User: How does a small protein grip a surface that combines an exposed strand, aromatic rings and acidic helix residues? The target is a thioesterase domain protein from Halobacteriales.

Target: MFPARPGRAMHDVYENTVRFAETDKQGIVFYGNYATYQDETFTAFMEVVGYPYEELKERGWDVHVVNLELSYRKPAEFREQLTNAMRASAIRDTSIEFDYECRNADGDLLVEGTVTHVTVDESGEPTRVPESFRDAIVEFQEEPPEPV

Starting minibinder: SLDFDPDEIEYFVDEGDYINFTVNLGGRRFFAILTPDKKLMVNIMKENGLRSIGQVRGSLEEIKKKIEELIEKNKDDPPLRRLLESILKYYSS

Model: The strand offers backbone hydrogen bonds, the rings offer nonpolar surface, and the acids invite positive charge. All structures and binding outcomes here come from computation, not experiment. Each trial is compared with the baseline, the best design so far.

User: Would you expect the binder swap Y11Q to loosen its hold on the target?

Model: No, the predicted hold is about the same. Like tyrosine, glutamine on this first strand hydrogen-bonds to the backbone of target A21 and rests against F30. Binder L50 loses its contacts with target L68 and L70, at no evident cost. The baseline stays.

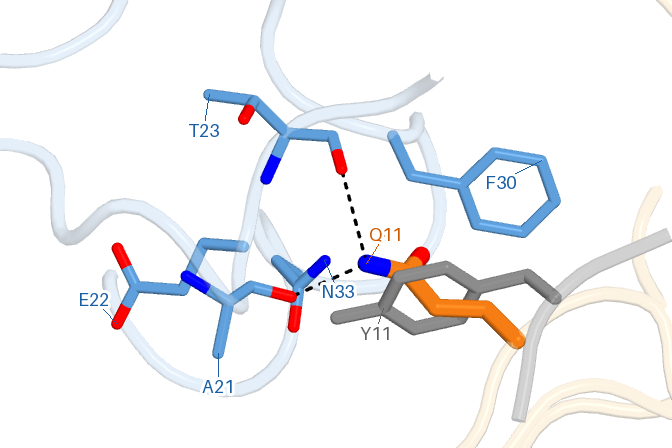
Y11Q near target A21, F30 and N33, with the old side chain gray, the new one orange and target residues blue. Only one of the repeated predictions is pictured each time, with dashes for its possible hydrogen bonds; a bond that most other predictions lack is treated as absent in the text.

User: True or false: with S52F, the binder no longer binds as well as the baseline.

Model: False; it is predicted to bind better. Serine, on the binder's fifth strand, touches target L68 and pairs with its backbone. Phenylalanine lies across V65, V66, N67 and L68. Covering more nonpolar surface probably outweighs losing that pairing and the salt bridge from binder R51 to target E69. S52F is kept.

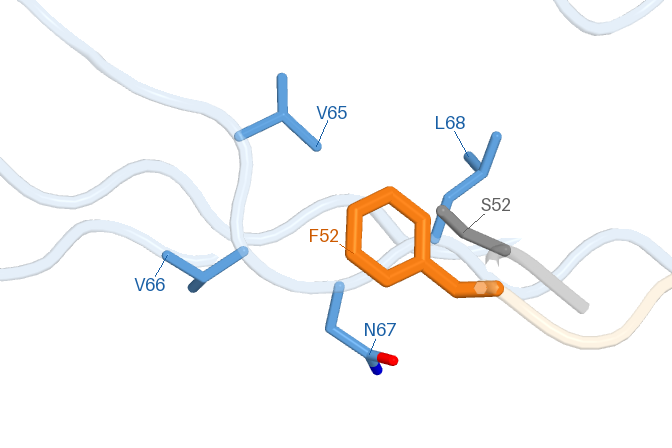
S52F beside target V65, V66, N67 and L68.

User: True or false: F31W with G49N strengthens binding.

Model: False; the prediction is far worse, with no reliable bound arrangement. In the baseline, F31 on the third strand sits against target G32 and A35, while G49 on the fifth grazes L70, S71 and Y72. Both swaps add bulk, but neither can be singled out, and both are dropped.

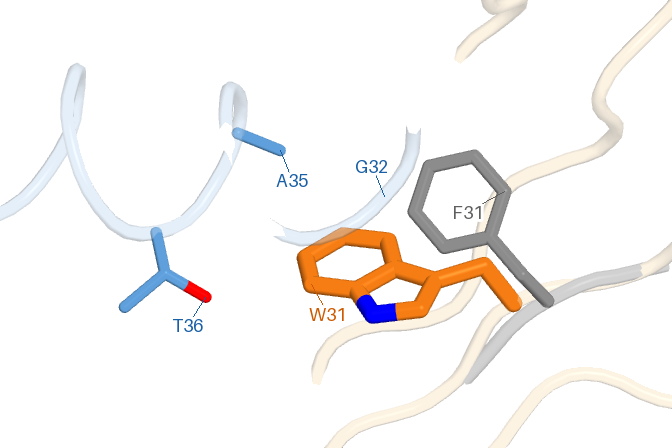
F31W near target G32, A35 and T36.

User: Gain, loss or no change from Y11Q on this baseline?

Model: A predicted loss. Y11 now also hydrogen-bonds to target N33. Glutamine keeps only the F30 contact, perhaps because it cannot span both A21 and N33. New contacts elsewhere, including a salt bridge from binder E62 to target K57, do not compensate. Tyrosine stays.

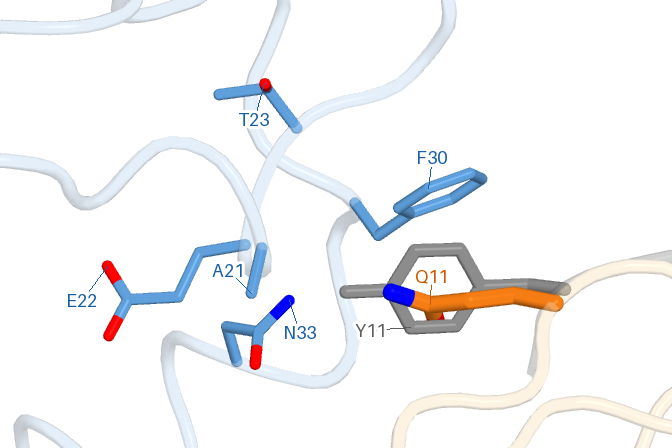
Y11Q near target A21, F30 and N33.

User: Would you expect G49Y to loosen the hold?

Model: Yes, it is predicted to loosen greatly, and the binder finds no dependable placement. Glycine only brushes the target strand from L70 to Y72, so a large ring may not fit there. The swap is discarded.

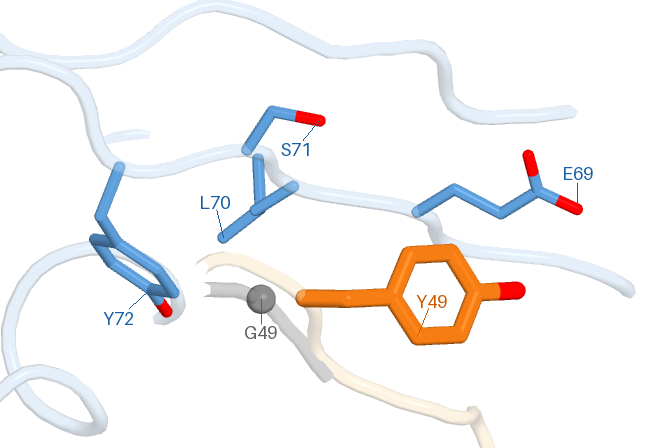
G49Y beside target E69, L70, S71 and Y72.

User: True or false: with N48H, the binder no longer matches the baseline.

Model: True, it is predicted to bind less well. Binder N48, in the loop before the fifth strand, pairs backbone to backbone with target Y72. Histidine loses that bond and hardly reaches the strand. Asparagine readily adopts turn geometries, so it may hold the loop in position. It stays.

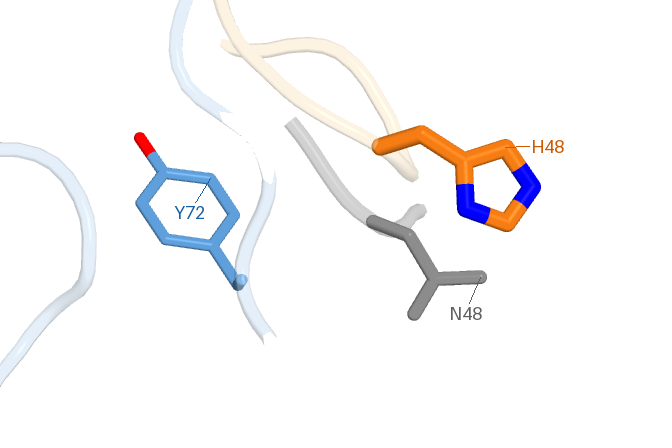
N48H next to target Y72.

User: True or false: K39H strengthens binding.

Model: False; modelled binding gets weaker. Lysine on the binder's fourth strand forms a salt bridge with target D39. Histidine, shorter and mostly uncharged, makes only glancing contact, which plausibly explains the loss. Binder Y11 and L50 also lose contacts. Lysine remains.

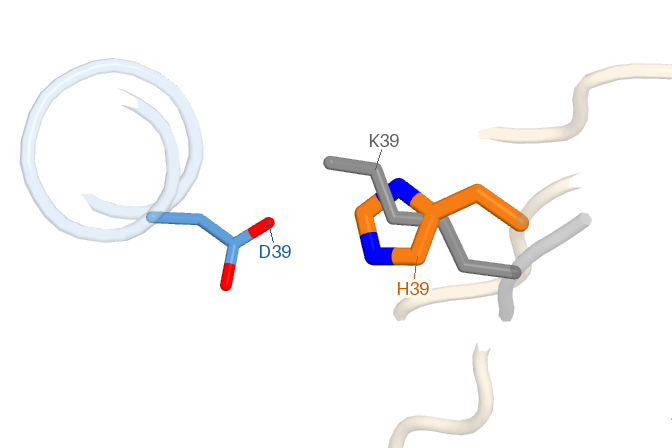
K39H next to target D39.

User: Gain, loss or no change from M45I with L50R?

Model: A large predicted loss, with no credible docked structure. Binder M45, on the fourth strand, lies against target F30. Binder L50 touches target L68 and L70 and pairs with the L70 backbone. Branching at 45 or charge at 50 could disturb these greasy contacts, but the effects cannot be separated. Neither swap is kept.

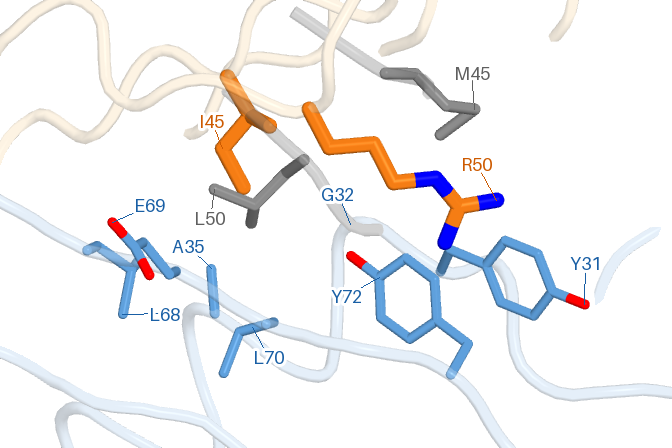
M45I and L50R, laid onto the earlier design's pose, near target Y31, G32, A35, L68, L70 and Y72.

User: Would you expect F31L with L60P to loosen the hold?

Model: No, the pair is predicted to tighten it. Leucine at 31 keeps the contact with target G32 but gives up A35. Position 60, in the binder's first helix, has no lasting target contact either way. Binder Y18 now touches and hydrogen-bonds to target T36, which may help, although binder D37 comes near the like-charged target D39. Both swaps carry forward, with the credit unresolved.

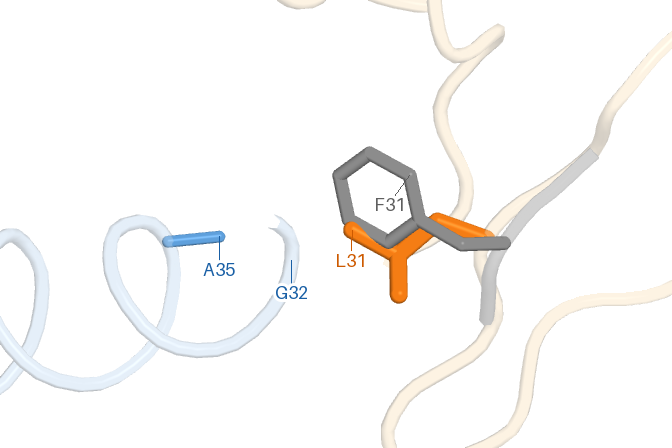
F31L near target G32 and A35.

User: True or false: with Y11Q now, the binder no longer binds as well.

Model: True, and the predicted drop is large. Glutamine again keeps target F30 but loses the hydrogen bonds to A21 and N33, and binder Y18 lets go of target T36. The swap seems tolerable only where glutamine reproduces tyrosine's bonding, as in the starting design. Y11 stays.

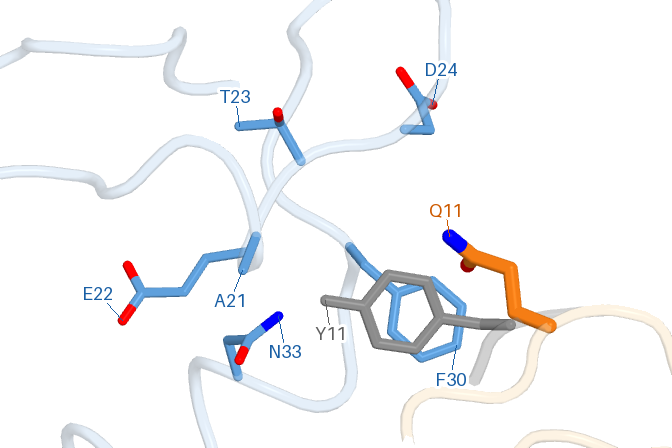
Y11Q near target A21, F30 and N33.

User: True or false: G49N by itself strengthens binding.

Model: True, predicted binding improves. Where glycine only skims the strand, asparagine hydrogen-bonds to target S71. Binder M45 shifts from target F30 to Y72, and binder L50 gains L68 and Y72. A compact polar group apparently suits a spot where tyrosine does not. G49N joins the baseline.

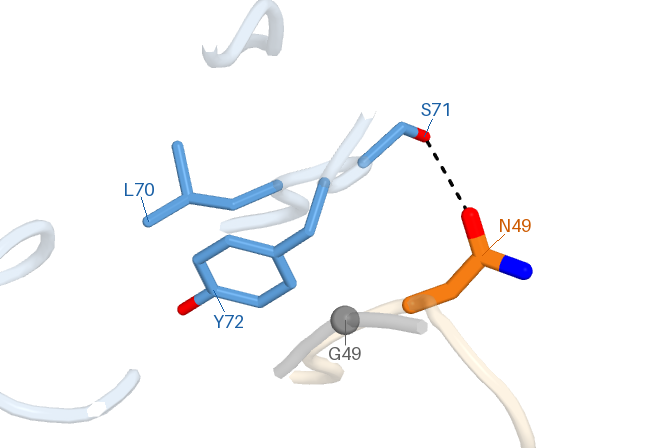
G49N beside target L70, S71 and Y72.

User: Gain, loss or no change from L40F with N48H?

Model: A large computed loss, leaving no trustworthy complex. Binder L40, on the fourth strand, has no consistent target contact, while N48 supplies the backbone bond to target Y72. N48H is suspect from its earlier trial, but L40F may contribute. Both are dropped.

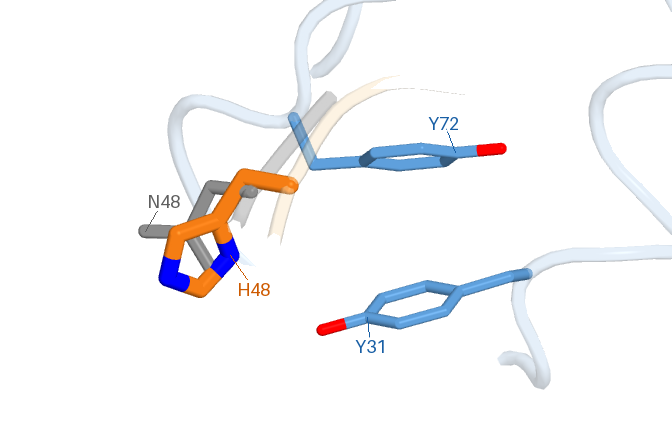
N48H near target Y31 and Y72.

User: Would you expect L31W to loosen the hold?

Model: Yes, sharply: the prediction yields no settled binding mode. Binder L31 currently rests on target Y31. The much larger tryptophan may not fit these surroundings, though there are no new contacts to confirm that. The baseline is unchanged.

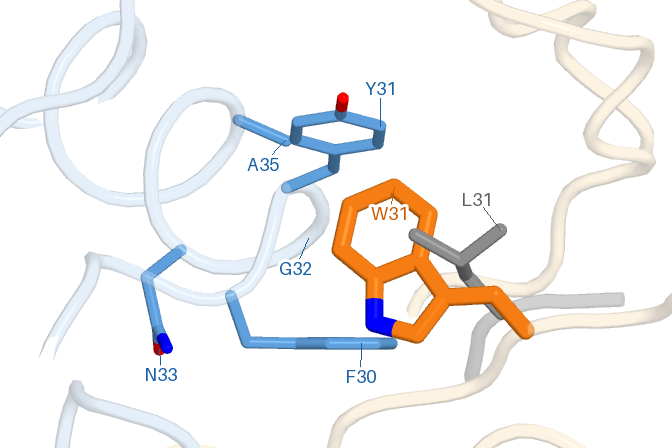
L31W near target F30, Y31, G32, N33 and A35.

User: True or false: with N48H alone, the binder falls short of this baseline.

Model: True, it is predicted to bind far less well. The backbone bond to target Y72 disappears again, so L40F is not needed for a large loss. The contacts do not explain why the penalty exceeds that of the first N48H trial. N48 stays.

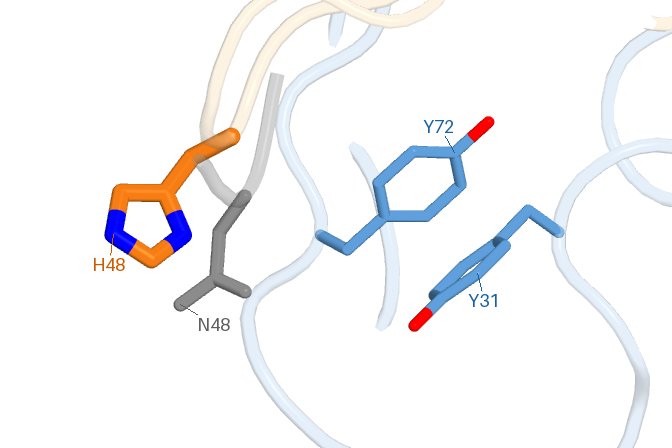
N48H near target Y31 and Y72.

User: True or false: L31W with I33H strengthens binding.

Model: True, modelled binding improves. Tryptophan trades leucine's contact with target Y31 for F30, G32 and N33. On the same binder strand, histidine settles against target T36, which isoleucine only grazes. Binder V13 gains target A21, and M45 returns from Y72 to F30. Since L31W alone does badly, H33 appears to make the large ring usable, though I33H is untested alone. Both are kept.

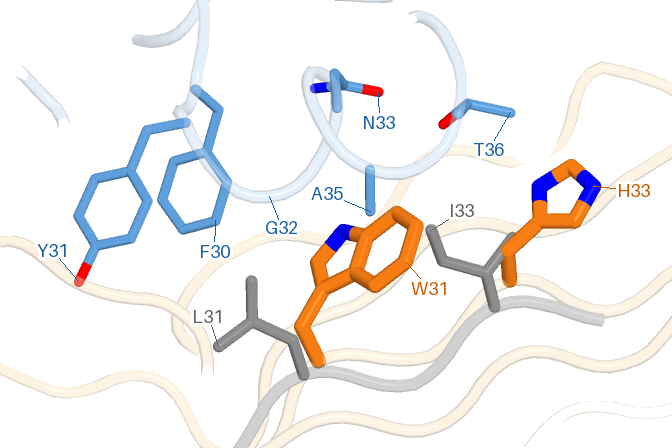
L31W and I33H near target F30, G32, N33 and T36.

User: Which design is best overall?

Model: This latest one, carrying F31W, I33H, G49N, S52F and L60P relative to the start. It is predicted to bind far better than the starting design, with a confidently modelled interface.

Final binder: SLDFDPDEIEYFVDEGDYINFTVNLGGRRFWAHLTPDKKLMVNIMKENNLRFIGQVRGSPEEIKKKIEELIEKNKDDPPLRRLLESILKYYSS

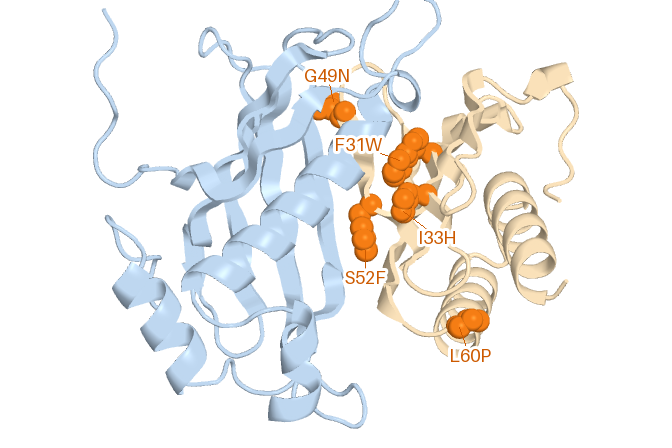
The final complex, with the target pale blue, the binder pale orange and side chains that differ from the start as orange spheres.

User: What does this target want from a binder?

Model: Along the target strand from V65 to Y72, the predictions favor backbone pairing through binder N48, L50 and F52. They also favor a compact hydrogen-bonding side chain at 49 for target S71 and an aromatic ring at 52.

Around target F30, they favor tyrosine at binder 11, reaching A21 and N33, and tryptophan at 31 together with histidine at 33. Target D39 suits a long, positive side chain at binder 39, joined in the final model by binder R57.

They disfavor glutamine at 11 in the improved designs, histidine at 39 or 48, tyrosine at 49, tryptophan at 31 without H33, and M45I combined with L50R.